# Designing an antibody against an archaeal deaminase-domain protein

How does an antibody grip a surface crowded with lysine and arginine? These flexible side chains offer charged tips for pairing and hydrocarbon stems for packing, but burying an unpaired charge is costly. Our target, an archaeal CMP/dCMP-type deaminase domain-containing protein, mixes them with acidic and hydrophobic residues. All structures and binding outcomes here are computed predictions, not measurements.

Target: MKLLKLTEEDKKLIDAARNIITQNKIQNNKISCTVGAALISGNKTYKGINLQIETSAPTSICAEMAAIAQMVSSGAKMIRIIVAVRANSKTRWDVFQPCGACRHIISQFGNPWVIISRTGKARLSELYPMPVK

Starting antibody Fv: VH: DVQLQESGPSLVKPSQTLSLTCSVTGDSITSDFWSWIRKFPGNRLEYMGYVEPDGSAEYNPSLKSRISITRDTSKNQYYLDLNSVTTEDTATYYCANDELEYWGQGTLVTVSA VL: DIVLTQSPATLSVTPGNSVSLSCRASQSVRDYFHWYQQKSHESPRLLIKYANILESGIPSRFSGSGSGTDFTLSINSVETEDFGMYFCQQDFSDPYTFGGGTKLEIK

Predicted structure:
């Protein structure tokens, strides 16, 4: 797998994904929002937070899909870089790799860099080599 | 349990090439980025560069014309070559993983005529 | 290059007392900032990663705070095993850089 070290831009994007989580005020036993996502299209950043619906998992929305919906709603068409972060606190966070559904939706918007750890990134095609067409 | 161990000569003459080996156990060198760091007399630390999982390397610009970091995946080892050394290259040399969590014990290399 | 300036250069303390070590970056490193301890004849040991995350196996008397340019390592109730050198390090911007160190010594 072709793995590259993160740049300053990538690290700033991780911070954006973390910050959307810490700004969230929804805390109850039916909705959980512990994953944030951020992406760059061109030179603009788009952000999203997950909605984990504890009473109906199929109605839940992943953070990446939320960020992509914001991007598309603004008229942007291609993802250059994307990251998701899971955080339970300021001191308990890590980069969260996209699930299969998110890999598929990301693939509809190019072959972006996906940040997969605090130190490394890979092309989406490395994570999702044989997409359904 | 990742362990790193530096090896190589402790004395190198000026103008020669300093060559060191880092042996890694407990992890594959193809699974991470691997670093070289040195500590000068007087407690100044310098990050020298790293090798990527695919064997590509990136270097501190201050060393770029003289440094080479390579690897041998069959031996699970990576290497430091520093060309055209001077007495100012006298330091303790460390190998470490990417996030600098695991360090070798260090090897003192003296550059002296 | 991002310059990390540690202060004080030397800090004398009686065991049992608490101390704070300072590190200032010449430009923001966000929280891509780490603290190391190095005792005589040993390799550096990671204490705190990403400004405030305690590394596994490090005593809870160590803590880190700060973000951006100003960072602090705190040691609550210093023990005799804590004496040695302390270094800060940033990995936000290439090349990665270290501070000049603070020597913690017995008063």
């Amino acid at each position: 797998m072709k793995l590259l070290k993160l740049t300053e831009e990538d690290k700033k994007l991780i911070d954006a994904a973390r910050n959307i989580i810490t700004q969230n005020k929804i805390q109850n036993n039916k909705i959980s929002c512990t994953v944030g996502a951020a992406l760059i299209s061109g030179n603009k950043t788009y952000k999203g937070i997950n909605l984990q619906i504890e009473t109906s998992a199929p109605t839940s929305i992943c953070a990446e899909m939320a960020a992509i919906a914001q991007m598309v709603s603004s008229g942007a068409k291609m993802i250059r870089i994307i990251v998701a972060v899971r955080a339970n606190s300021k001191t308990r966070w890590d980069v969260f790799q996209p699930c299969g559904a998110c890999r598929h939706i990301i693939s509809q918007f190019g072959n972006p860099w996906v940040i997969i750890s605090r130190t490394g990134k890979a092309r989406l095609s490395e994570l999702y080599p044989m997409p359904v067409k | 349990d990742v362990q790193l161990q530096e090896s190589g000569p402790s004395l190198v003459k000026p103008s020669q090439t300093l060559s060191l080996t880092c042996s890694v156990t407990g992890d594959s060198i193809t699974s991470d980025f691997w670093s070289w760091i040195r500590k000068f007399p007087g407690n100044r630390l310098e990050y020298m560069g790293y090798v990527e999982p695919d064997g590509s390397a990136e270097y501190n610009p201050s060393l770029k014309s003289r440094i080479s970091i390579t690897r041998d995946t069959s031996k699970n080892q990576y290497y430091l070559d520093l060309n055209s050394v001077t007495t100012e290259d006298t330091a303790t040399y460390y190998c470490a993983n990417d996030e600098l969590e695991y360090w070798g014990q260090g090897t003192l290399v003296t550059v002296s005529a | 290059d991002i310059v990390l300036t540690q202060s004080p250069a030397t800090l004398s303390v009686t065991p049992g007392n608490s101390v704070s070590l300072s590190c200032r970056a010449s430009q923001s490193v966000r929280d891509y900032f780490h603290w190391y301890q190095q005792k005589s004849h040993e390799s550096p040991r990671l204490l705190i990663k990403y400004a405030n995350i305690l590394e596994s196996g490090i005593p809870s008397r160590f803590s880190g705070s700060g973000s951006g340019t100003d960072f602090t390592l705190s040691i609550n109730s210093v023990e005799t095993e804590d004496f040695g050198m302390y270094f800060c390090q940033q990995d936000f911007s290439d090349p990665y850089t270290f501070g000049g160190g603070t020597k913690l010594e017995i008063k």

Numbering runs sequentially along each chain. Each candidate is built on, and compared with, the baseline, the best design so far.

## Candidate 1

Heavy-chain E52Y/P53Y/D98F replaces E52, which grazes target K2, L3 and L4; P53, which rests on target L3; and D98, which salt-bridges target K5 and hydrogen-bonds to T119.

The candidate is far inferior by the score, with no reliable pose. Lost polar bonds or crowding by three new rings could be responsible.

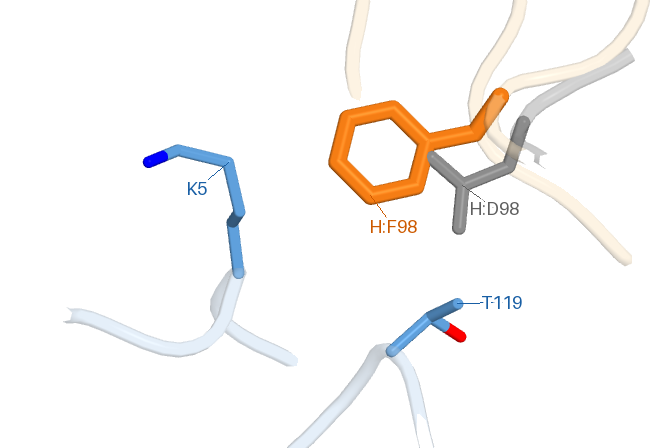
Heavy-chain D98F near target K5 and T119, with the old side chain gray, the new orange and target residues blue. The close-ups each come from a single predicted structure, whose polar contacts are dashed; only those that persist from model to model count as bonds in the text.

## Candidate 2

Heavy-chain Y50Q/D98E accompanies light-chain Y50W. Heavy-chain Y50 and D98 both engage target K5, while light-chain Y50 lies against target W93 and R118.

By the score, this combination is inferior. Glutamine still packs on K5, but the longer glutamate only brushes K5 and T119, and tryptophan keeps R118 alone. Other antibody acids pick up K5, apparently without making good the losses.

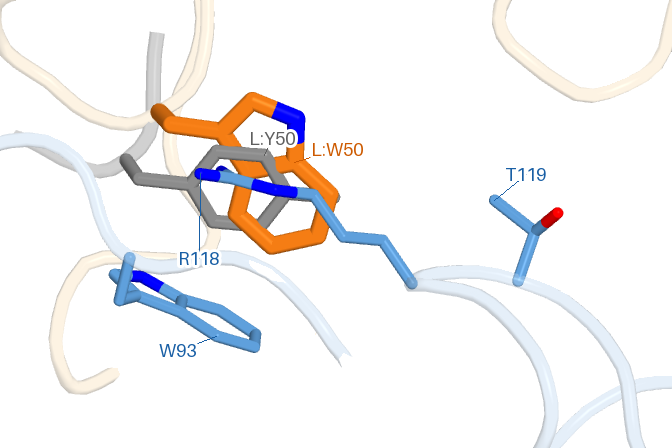
Light-chain Y50W beside target W93, R118 and T119.

## Candidate 3

In heavy-chain F33Y/P53R/S56R, the original F33 covers target L3, L4, K5 and G120, P53 meets L3, and S56 skims K2.

The result is far inferior, and no dependable pose emerges. Two arginines near the target's lysines plausibly cause repulsion, although the added hydroxyl may also matter.

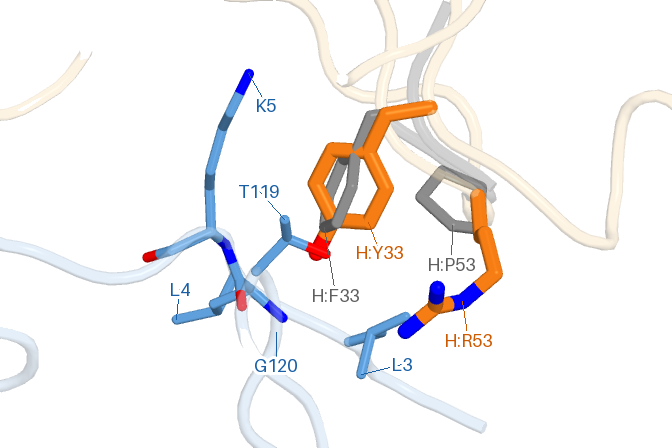
Heavy-chain F33Y/P53R, overlaid on the earlier pose, with target L3, L4, K5, T119 and G120.

## Candidate 4

Heavy-chain P53L/E99N joins light-chain F92Y. P53 touches target L3, and E99 salt-bridges target R118. F92 packs against target E8, K11 and K12, its backbone hydrogen-bonding to K11.

This candidate scores as far inferior, with its placement uncertain. Removing the charge partner of R118 may contribute, but no mutation is tested separately.

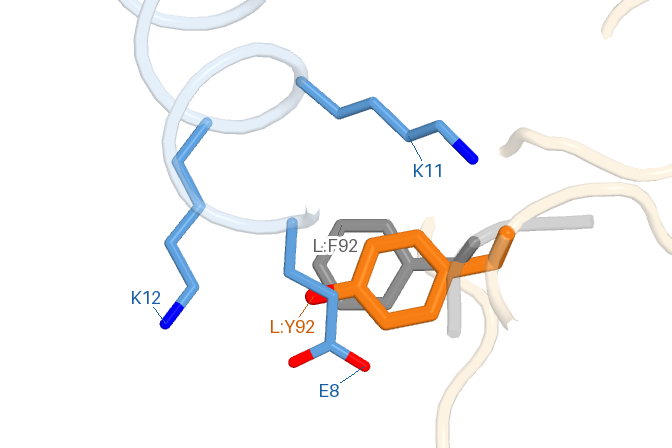
Light-chain F92Y with target E8, K11 and K12.

## Candidate 5

Light-chain Y50Q alone replaces the CDR-L2 ring lying against target W93 and R118.

One mutation is enough to make the design far inferior and its pose unreliable. Flexible, polar glutamine probably cannot supply the broad packing surface that tryptophan and arginine favor.

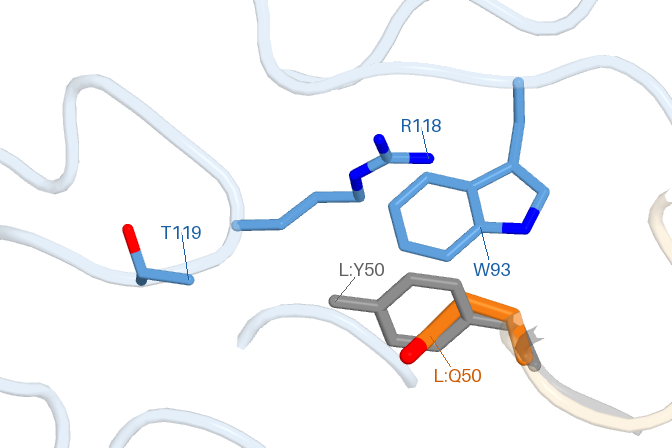
Light-chain Y50Q near target W93, R118 and T119.

## Candidate 6

Heavy-chain F33W/D98N comes with light-chain Y32F. F33 covers the target's L3–K5 stretch and G120, D98 bonds to target K5 and T119, and Y32 packs on target K11.

The score places it far below the baseline. Tryptophan additionally reaches T119 and phenylalanine retains K11, but heavy-chain P53 loses L3. Asparagine keeps the T119 hydrogen bond without the K5 salt bridge, suggesting that charge matters here, though the effects are entangled.

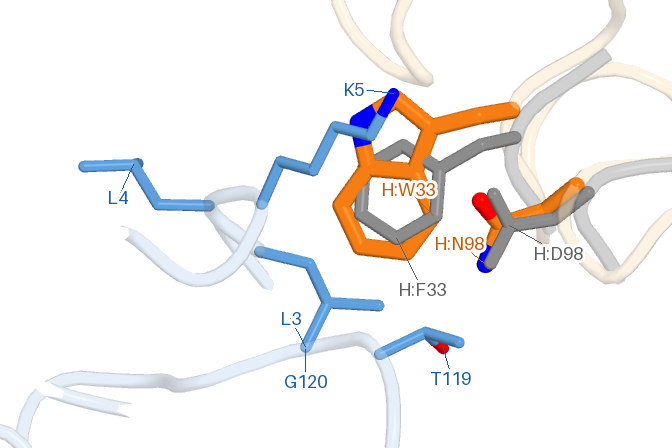
Heavy-chain F33W/D98N against target L3, L4, K5, T119 and G120.

## Candidate 7

Light-chain Y32S shrinks the CDR-L1 residue that packs on target K11.

Far inferior by the score, the mutant has no trustworthy pose. Serine is probably too short to support the lysine's stem as a ring does.

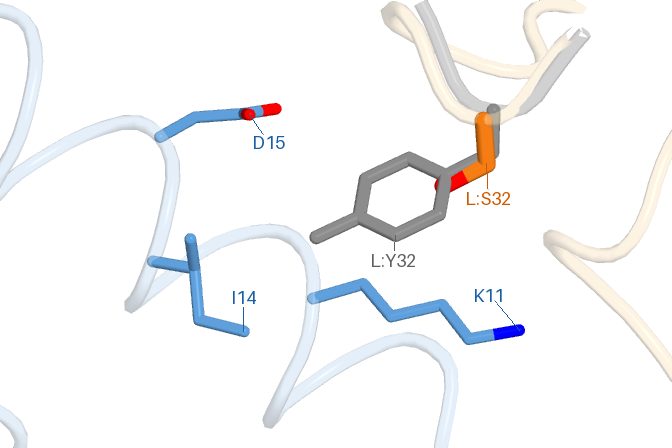
Light-chain Y32S near target K11, I14 and D15.

## Candidate 8

Heavy-chain E99K is combined with light-chain Y50F/S93L. E99 pairs with target R118, Y50 contacts target W93 and R118, and S93 hydrogen-bonds to target E8.

The combination is far inferior and cannot be placed confidently. Reversing the charge beside R118 is a likely problem, though two hydroxyls also disappear.

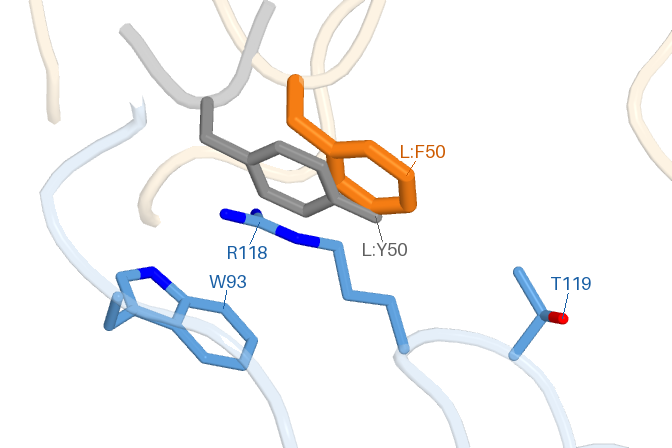
Light-chain Y50F with target W93, R118 and T119.

## Candidate 9

Heavy-chain F33I/P53V alters two residues packing on target L3. Light-chain R30W replaces an arginine that salt-bridges target D15 while pressing against positively charged K12.

The score rates this far inferior, and the pose is unresolved. Isoleucine may cover the target's N-terminal loop poorly, or tryptophan may crowd its helix.

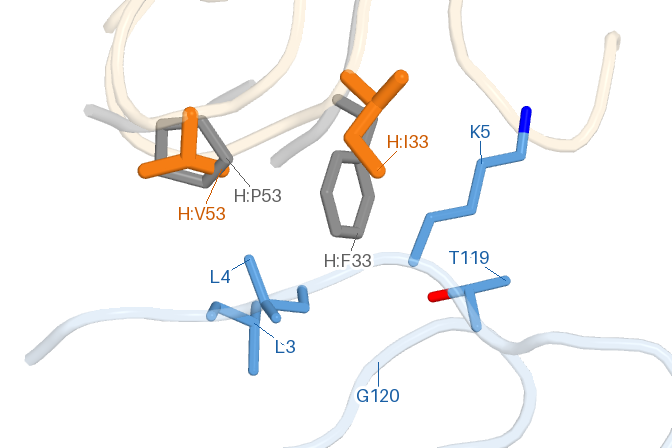
Heavy-chain F33I/P53V near target L3, L4, K5, T119 and G120.

## Candidate 10

Light-chain D94E lengthens a CDR-L3 acid that has no steady target contact.

It is superior by the score and becomes the baseline. Glutamate makes no steady contact either. An unfavorable approach between light-chain D31 and target D15 disappears, but the contacts do not clearly explain the gain.

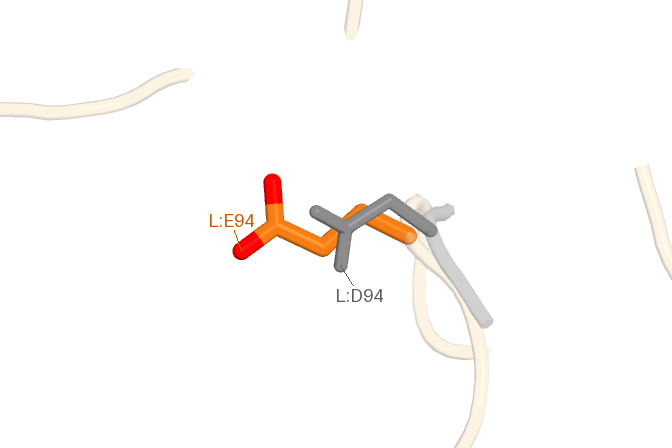
Light-chain D94E, with no target residue close enough to draw.

## Candidate 11

Heavy-chain D54S/S56D moves an acid along CDR-H2, where D54 salt-bridges target K2 and S56 grazes it. Light-chain I53E replaces a residue packing on target T91 and W93.

The candidate proves superior, so all three mutations carry forward. Heavy-chain S54 hydrogen-bonds to K2, which now pairs with heavy-chain D56 and E52. Light-chain E53 salt-bridges target R118. Better charge matching at either patch could explain the improvement.

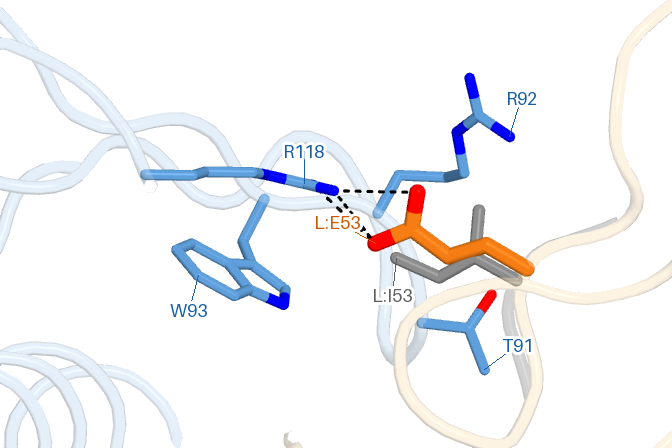
Light-chain I53E among target T91, R92, W93 and R118.

## Candidate 12

Heavy-chain P53T accompanies light-chain V29I/R30L. P53 rests on target L3, V29 has no steady contact, and R30 lies between target K12 and D15.

Superior by the score, this trio enters the baseline. Threonine keeps the L3 packing and hydrogen-bonds to the backbone of target M1 and L3. Leucine packs on K12 and D15, shedding both repulsion and a salt bridge, while I29 makes no steady contact. The backbone bonds and reduced repulsion may outweigh the losses, which include the polar bonds just formed with K2.

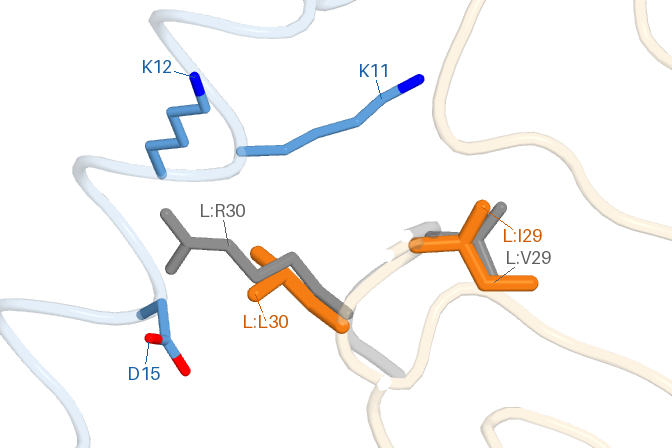
Light-chain V29I/R30L near target K11, K12 and D15.

## Candidate 13

Heavy-chain Y50F joins light-chain Y50I/D91E. Heavy-chain Y50 packs on target K5, light-chain Y50 now packs only on target R118, and D91 hydrogen-bonds to target K11 through backbone.

The outcome is inferior. The K5 and K11 contacts survive, and light-chain E53 gains a salt bridge to target R92. Isoleucine, however, touches W93 instead of R118, so losing the ring against arginine may be the cost.

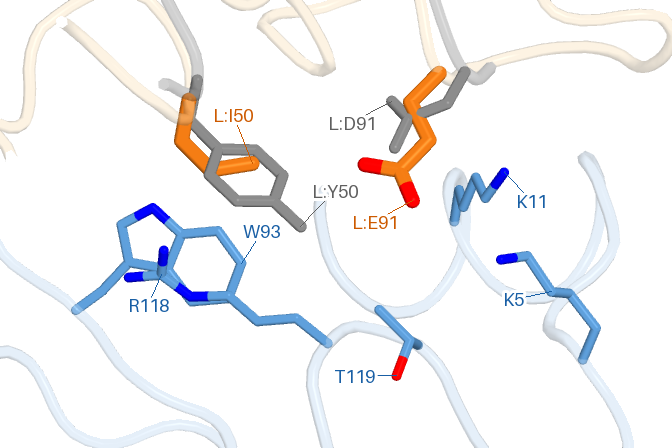
Light-chain Y50I/D91E with target K5, K11, W93, R118 and T119.

## Candidate 14

Light-chain F92W enlarges the ring against target E8, K11 and K12.

The score is essentially unchanged, and the baseline stays. Tryptophan preserves those contacts and the backbone hydrogen bond. Light-chain E53 gains packing on target R92 while L30 loses K12. The extra bulk seems tolerated without benefit.

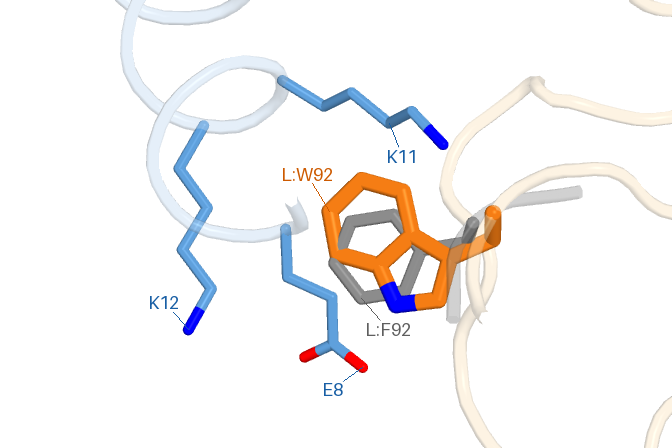
Light-chain F92W against target E8, K11 and K12.

## What this target wants

The best design is candidate 12, carrying heavy-chain P53T/D54S/S56D and light-chain V29I/R30L/I53E/D94E. It is far superior to the start by the score, with a confidently predicted interface.

Final antibody: VH: DVQLQESGPSLVKPSQTLSLTCSVTGDSITSDFWSWIRKFPGNRLEYMGYVETSGDAEYNPSLKSRISITRDTSKNQYYLDLNSVTTEDTATYYCANDELEYWGQGTLVTVSA VL: DIVLTQSPATLSVTPGNSVSLSCRASQSILDYFHWYQQKSHESPRLLIKYANELESGIPSRFSGSGSGTDFTLSINSVETEDFGMYFCQQDFSEPYTFGGGTKLEIK

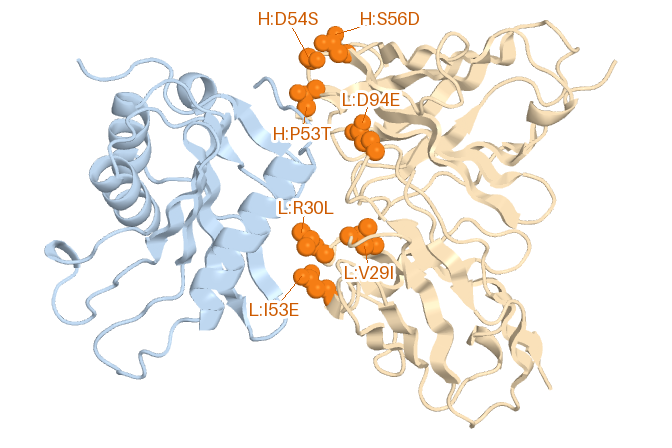
The final complex, with the target pale blue, the antibody pale orange and mutated side chains as orange spheres.

The predictions favor rings against the target's long basic side chains. The clearest cases, supported by single mutations, are light-chain Y32 on target K11 and light-chain Y50 on target R118. Light-chain position 92 accepts phenylalanine or tryptophan against the helix, while heavy-chain F33 and Y50 cover the N-terminal loop.

They also favor well-placed acids: heavy-chain D98 at target K5, light-chain E53 at target R118 and light-chain D31 at target R18. A small hydrogen-bonding residue appears to suit heavy-chain 53, and a neutral aliphatic one light-chain 30, though neither is tested alone.

Avoid small or flexible polar replacements for light-chain Y32 and Y50. More tentatively, avoid altering heavy-chain F33 or D98, placing bulky residues at heavy-chain 53, or adding positive charge near target K2 and R118.